# Single mutations in a minibinder against a Knr4/Smi1-like protein

A proline sits on a loop of the target, a Knr4/Smi1-like domain-containing protein, at a site it shares with two tryptophans and several acidic residues. A helical minibinder of 75 residues was modelled against this surface, and each mutant was compared with the best design so far. All structures and outcomes were computed, so every verdict reflects a prediction and not a measurement.

Target sequence: MWREQVSQISKIREKRNRKLNLPTNENELSRFRKSVLEKFGEDVLPQQYYEFLQTVNGIEFNGLKIYGIDQKFLDTKPINQVDSFFDSNETWDSIKDEDELVFFGDSDIAWYCYNVSKKSFVELDKPSGEHMETFCDFDTMLESAFSVALS

Starting binder: MTRREAKLEYRRANADEMRRRVRAILRGIVAKGRENGKSAAEIAVLLRRANRSLPAEMGYGPILQEVLDELARDS

Backbone model:
């Protein structure tokens, strides 16, 4: 589902001579996953996020950002400077309350994240932090985020 | 009305509370950046990135400037 939405965004960007970022390769992902393990003590990130990164290394569209891996993990400079996973999680670290949150994207109206203790993907209202929606997996959360950006 | 439009209307109706929350977020970025050993210049980059992620039509620029001024005084 979200792969079709990424294709739609790609076609829109192509009309303006703006290409999406290349997918990450296996070596880049390996370096990123090692840092994830070091930071969290375990591989807490969903396989579906890694599948997204193997499709496009982060995407920005109509104010929505879905994070790519940080430039230090990449072999070459990315085509687009999309907000990156570790930098963005550092930026938003201050809005964490009692729950541990892992952020995968944000827009002008929402944060899209994973609540580690509750093991659920959620949309939080920006800037209030109030819970807005729960998703069963990363793919479903991403479909919802792209639906808003494309509407 | 789109979901985005509805949320922006809510924010306008609750503007003082939204400003308080935005100020708290930006000040939190400063506090956390210092805890992590970041320079004032590095923290300013984070502040501007966070501000760009907020709805432009709500005009949070003065709050950003207030926090940037605080950062500069404490550096």
């Amino acid at each position: 589902m979200w792969r079709e939405q990424v294709s739609q965004i790609s076609k829109i960007r192509e009309k303006r001579n703006r290409k999406l970022n290349l997918p990450t390769n296996e070596n880049e992902l390996s370096r990123f996953r090692k840092s994830v393990l070091e930071k969290f003590g375990e591989d807490v990130l969903p396989q579906q996020y890694y599948e997204f990164l193997q499709t496009v290394n982060g995407i920005e569209f109509n104010g929505l950002k879905i994070y790519g891996i940080d430039q230090k993990f990449l072999d070459t400079k990315p085509i687009n400077q999309v907000d990156s996973f570790f930098d963005s999680n550092e930026t938003w670290d201050s809005i964490k309350d009692e729950d541990e949150l892992v952020f995968f994207g944000d827009s002008d109206i929402a944060w899209y994240c994973y609540n580690v203790s509750k093991k659920s993907f959620v949309e939080l209202d920006k800037p209030s932090g109030e819970h807005m929606e729960t998703f069963c997996d990363f793919d479903t959360m991403l479909e919802s985020a792209f639906s808003v950006a494309l509407s | 009305m789109t979901r985005r439009e509805a949320k922006l209307e809510y924010r306008r109706a609750n503007a003082d509370e939204m400003r308080r929350r935005v100020r708290a977020i930006l000040r939190g970025i400063v506090a956390k950046g210092r805890e992590n050993g970041k320079s004032a210049a590095e923290i300013a980059v984070l502040l501007r990135r966070a501000n760009r992620s907020l709805p432009a039509e709500m005009g949070y620029g003065p709050i950003l400037q207030e926090v940037l001024d605080e950062l500069a005084r404490d550096s």

## A50L

Under A50L, predicted binding to the target was worse. The alanine, in binder helix 3, had rested against target W92. Leucine also reached target W111, but binder I25 lost touch with that residue, and binder S53 lost its contacts with target K65 and W92. The larger side chain probably crowded its neighbours, and alanine was retained.

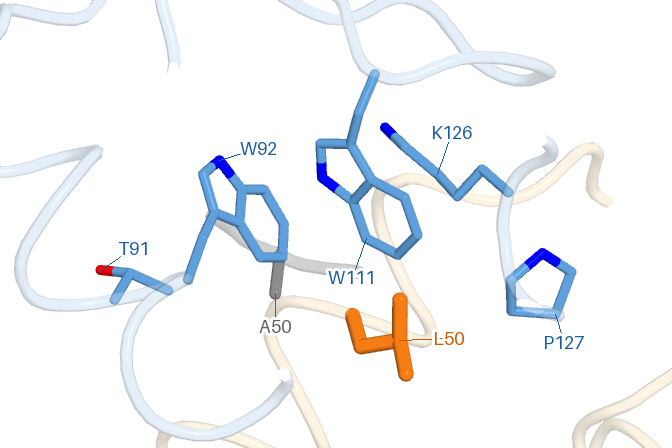
A50L, with the old side chain in gray, the new one in orange, and target T91, W92, W111, K126 and P127 in blue. Throughout, dashed lines are the polar contacts of just the one model drawn; the description keeps to bonds found in a majority of the models.

## K7M

Modelled binding under K7M was preserved. In binder helix 1, the lysine had lain against target I109 and formed a salt bridge with target D125. Methionine kept the former contact and exchanged the latter for packing against target M132, perhaps an even trade. The mutation was not kept.

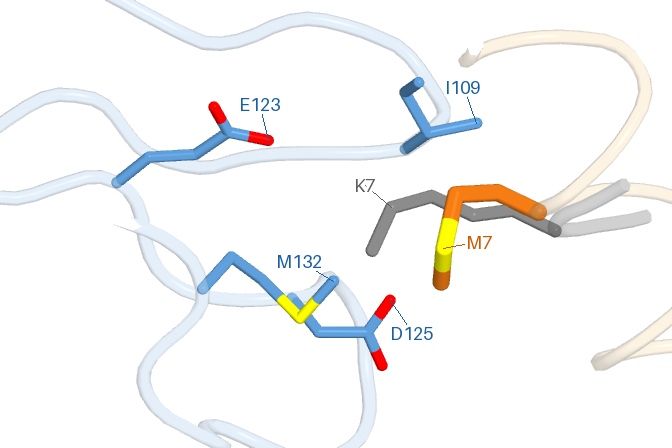
K7M with target I109, E123, D125 and M132.

## A6R

For A6R, the prediction was that binding held. Neither side chain made a lasting contact with the target from this position in helix 1, so the added charge apparently had no partner. Alanine stayed.

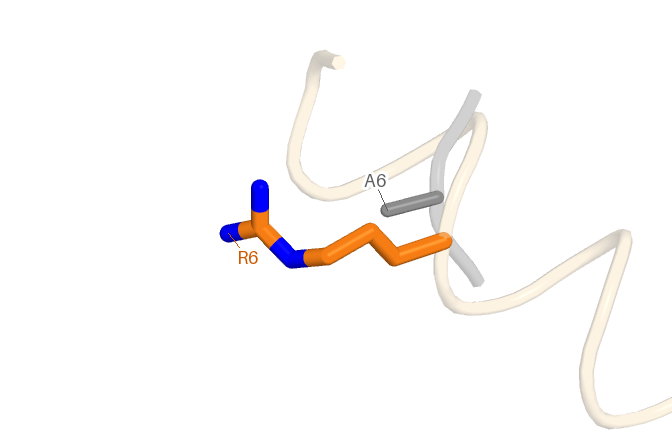
A6R, with no target residue near enough to be drawn.

## L54P

The binder bearing L54P was predicted to engage the target as tightly as the starting design. The leucine, in the loop after helix 3, had leaned on target K126, whereas proline found no steady partner. Binder K7 and R11 made new hydrogen bonds to the target backbone, possibly offsetting losses that included R11's salt bridge with target D125. The mutant was set aside.

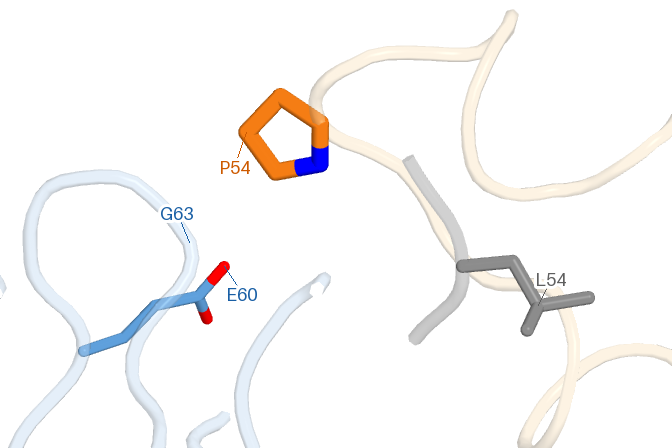
L54P, with the old binder superimposed on the new pose, near target E60 and G63.

## I29V

The I29V mutant engaged the target as strongly as the starting design in the model. Both side chains only grazed target T91 and S94 from helix 2, which may be why the shorter one made no difference. It was not carried forward.

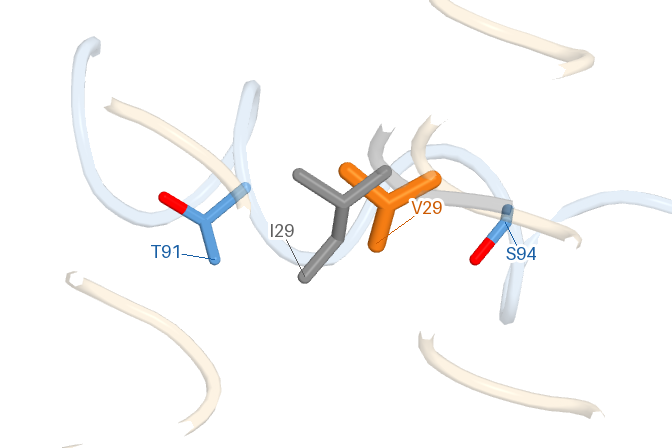
I29V beside target T91 and S94.

## R21L

Under R21L, predicted binding was far better. Leucine lay against target P127 and S128 from helix 2, just as arginine had. Binder S53 gained a hydrogen bond to target K126, while binder R11 moved a backbone hydrogen bond from target I109 to D108 and lost its salt bridge with target D125.

These shifts do not by themselves explain so large a gain. Plausibly, leucine covered the nonpolar proline ring without the cost of confining a flexible, charged side chain. This mutant became the best design so far.

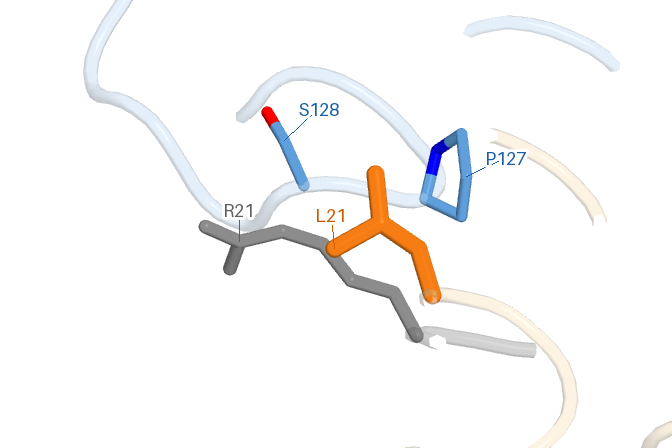
R21L with target P127 and S128.

## S53Y

Computed binding under S53Y was impaired relative to the R21L design. The serine, in helix 3, had touched target W92 and hydrogen-bonded to target K65, D106 and K126. Tyrosine kept a backbone hydrogen bond to target K126, but otherwise lay against target K65 and D83, bonding to the latter. Even a new salt bridge from binder R52 to target D83 did not compensate, suggesting that a small hydroxyl side chain suited this polar spot better. Serine was retained.

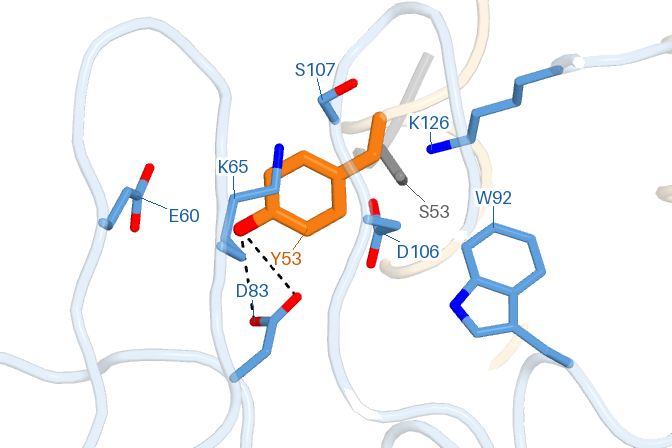
S53Y among target K65, D83, W92, D106 and K126.

## L46M

With L46M, binding was expected to hold. The leucine in helix 3 had met target E90 and T91, whereas methionine met only E90. The contact with target T91 therefore seemed dispensable, but the mutation brought no gain and was dropped.

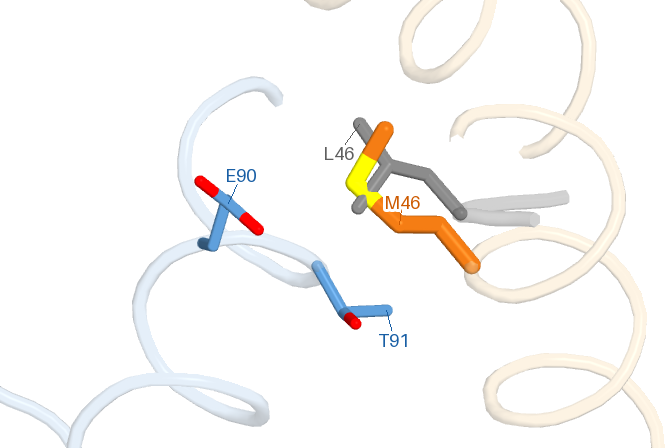
L46M beside target E90 and T91.

## P55Y

The binder bearing P55Y was modelled as binding as tightly as the best design so far. The loop proline had rested on target D108, and tyrosine made no persistent contact, which implied that this packing contributed little. Proline stayed.

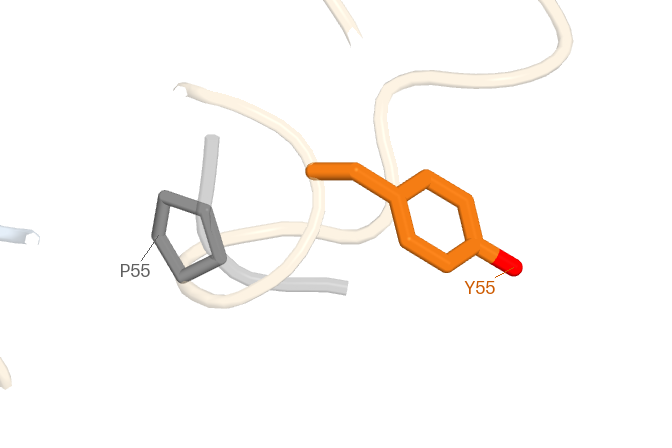
P55Y, with the old binder superimposed on the new pose and no target residue near enough to be drawn.

## R4I

The R4I mutant matched the best design so far in predicted strength. In helix 1, arginine had paired with target D108 and touched target I109. Isoleucine met target V148 instead, and binder S53 lost a hydrogen bond to target K126. The new nonpolar contact may have balanced these losses. The mutation was not adopted.

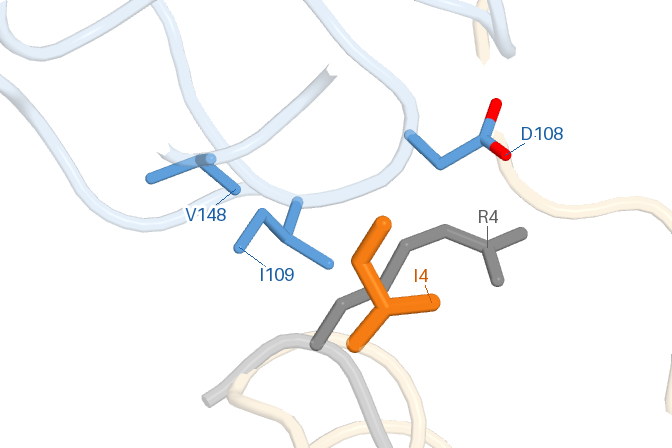
R4I with target D108, I109 and V148.

## I25L

Under I25L, computed binding was better. From helix 2, isoleucine had contacted target I95, W111 and P127. Leucine kept the first two and reached target W92 in place of the proline. Because these side chains are isomers, shape was the likely cause: branching one carbon farther from the backbone may have fitted the tryptophans more closely. R21L/I25L became the best design so far.

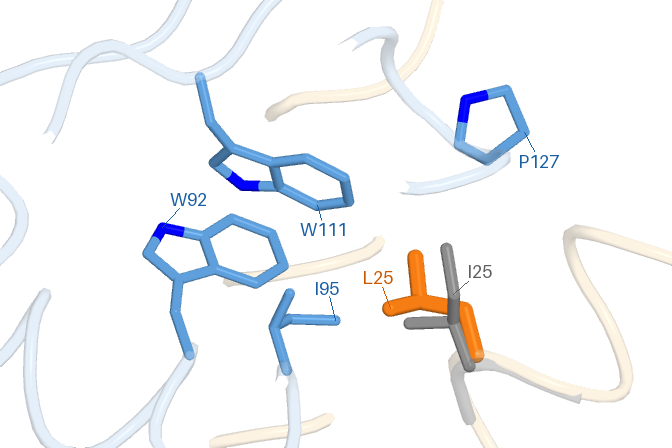
I25L among target W92, I95, W111 and P127.

## R3K

Predicted binding under R3K was preserved relative to R21L/I25L. Lysine maintained the salt bridge from helix 1 to target E123, so either positive side chain appeared to serve. Arginine was left in place.

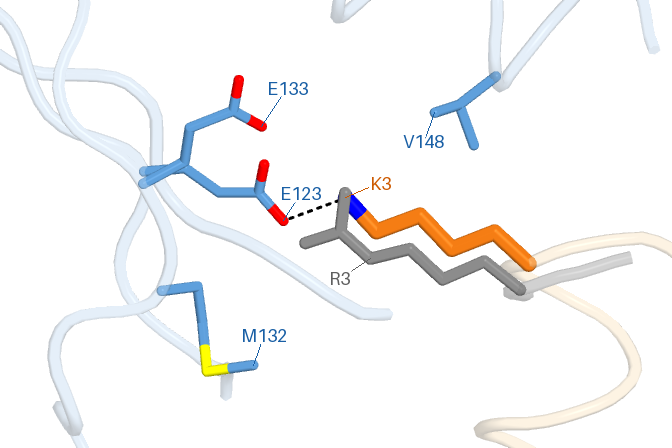
R3K with target E123, M132, E133 and V148.

## K38N

In the case of K38N, modelled binding held. The lysine, in the loop between helices 2 and 3, had lain along target E90 and formed a salt bridge with it, while asparagine scarcely reached it. Ion pairs open to water often contribute little, as may have been true here. The mutation was not kept.

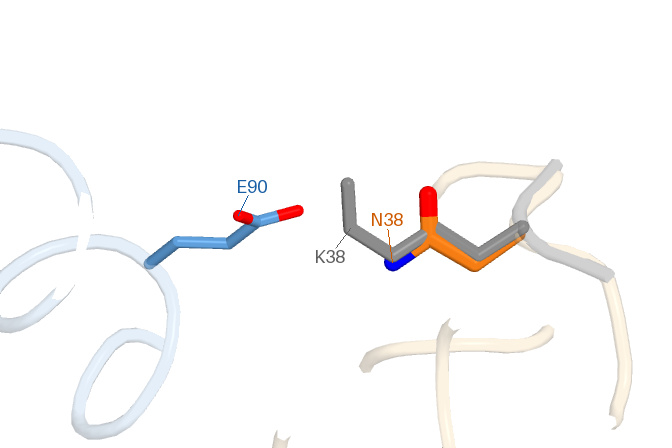
K38N beside target E90.

## K32H

The binder bearing K32H was expected to engage the target as tightly as the best design so far. Both residues met target D93 and S94 from helix 2. Histidine removed a positive charge near target K96, and binder L8 gained contact with target I109. However, binder N36 and L54 parted from target D93 and K126, respectively. The effects may have cancelled, and lysine stayed.

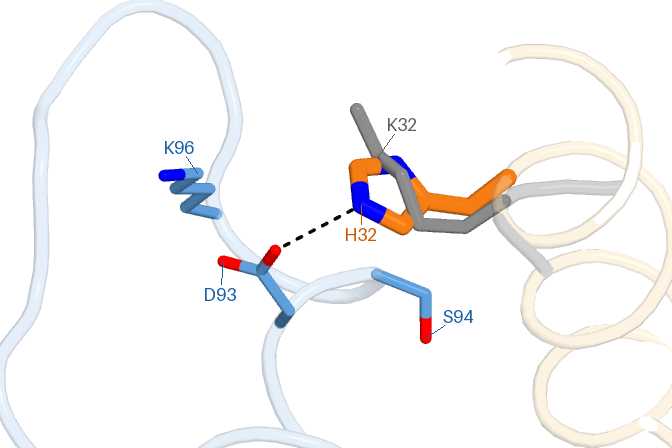
K32H with target D93, S94 and K96.

## P55H

The P55H mutant was computed to bind as strongly as the best design so far. Histidine preserved the loop's contact with target D108. Since tyrosine had lost that contact with the same outcome, the position appeared permissive. Proline was again retained.

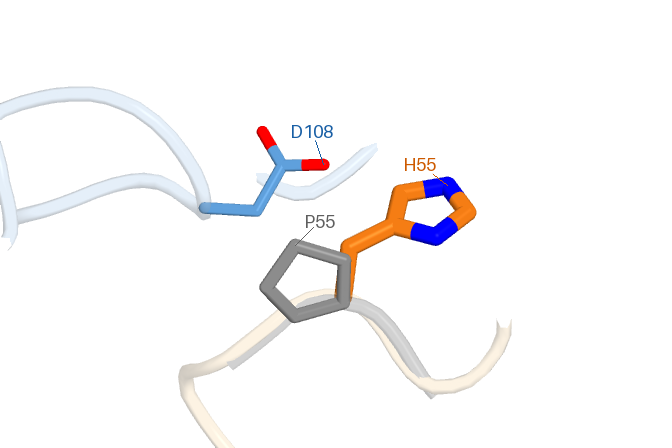
P55H beside target D108.

## R11M

Under R11M, predicted binding was better. The arginine in helix 1 had touched target I109 and hydrogen-bonded to the backbone of target D108 and K126. Methionine merely brushed target P127, while binder K7 took over the bond to the K126 backbone. The contacts do not readily explain the improvement, although the arginine may have cost more to withdraw from water than its bonds repaid. The mutation was kept.

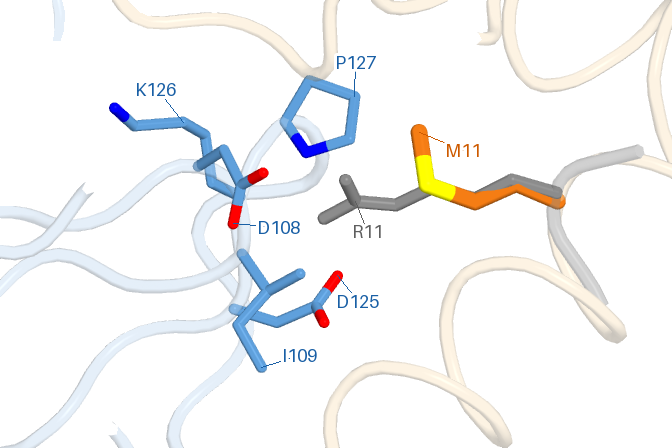
R11M with target D108, I109, D125, K126 and P127.

## R11M/R21L/I25L

The best design overall carried R11M/R21L/I25L. Its predicted binding was far better than that of the starting design, and its interface was modelled with confidence.

Final binder: MTRREAKLEYMRANADEMRRLVRALLRGIVAKGRENGKSAAEIAVLLRRANRSLPAEMGYGPILQEVLDELARDS

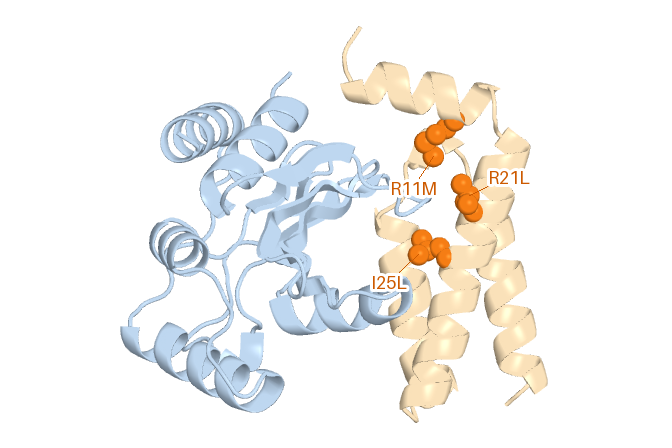
The whole final complex, with the target in pale blue, the binder in pale orange and the side chains of R11M/R21L/I25L as orange spheres.

The predictions favored a nonpolar face on binder helix 2, with M18, L21 and V22 around target P127, and L25 against target W92, I95 and W111. On binder helix 3 they favored small residues beside target W92: alanine at position 50 and a hydrogen-bonding serine at position 53.

Binder R3, R4, K7 and K38 paired with target E123, D108, D125 and E90, respectively, although the charges at binder positions 4, 7 and 38 could each be removed singly without predicted loss. Binder positions 6, 29, 32, 46, 54 and 55 also tolerated the mutations tried. The predictions weighed against added bulk at binder positions 50 and 53, and against arginine at positions 11 and 21, where they favored uncharged methionine and leucine beside the target's proline loop.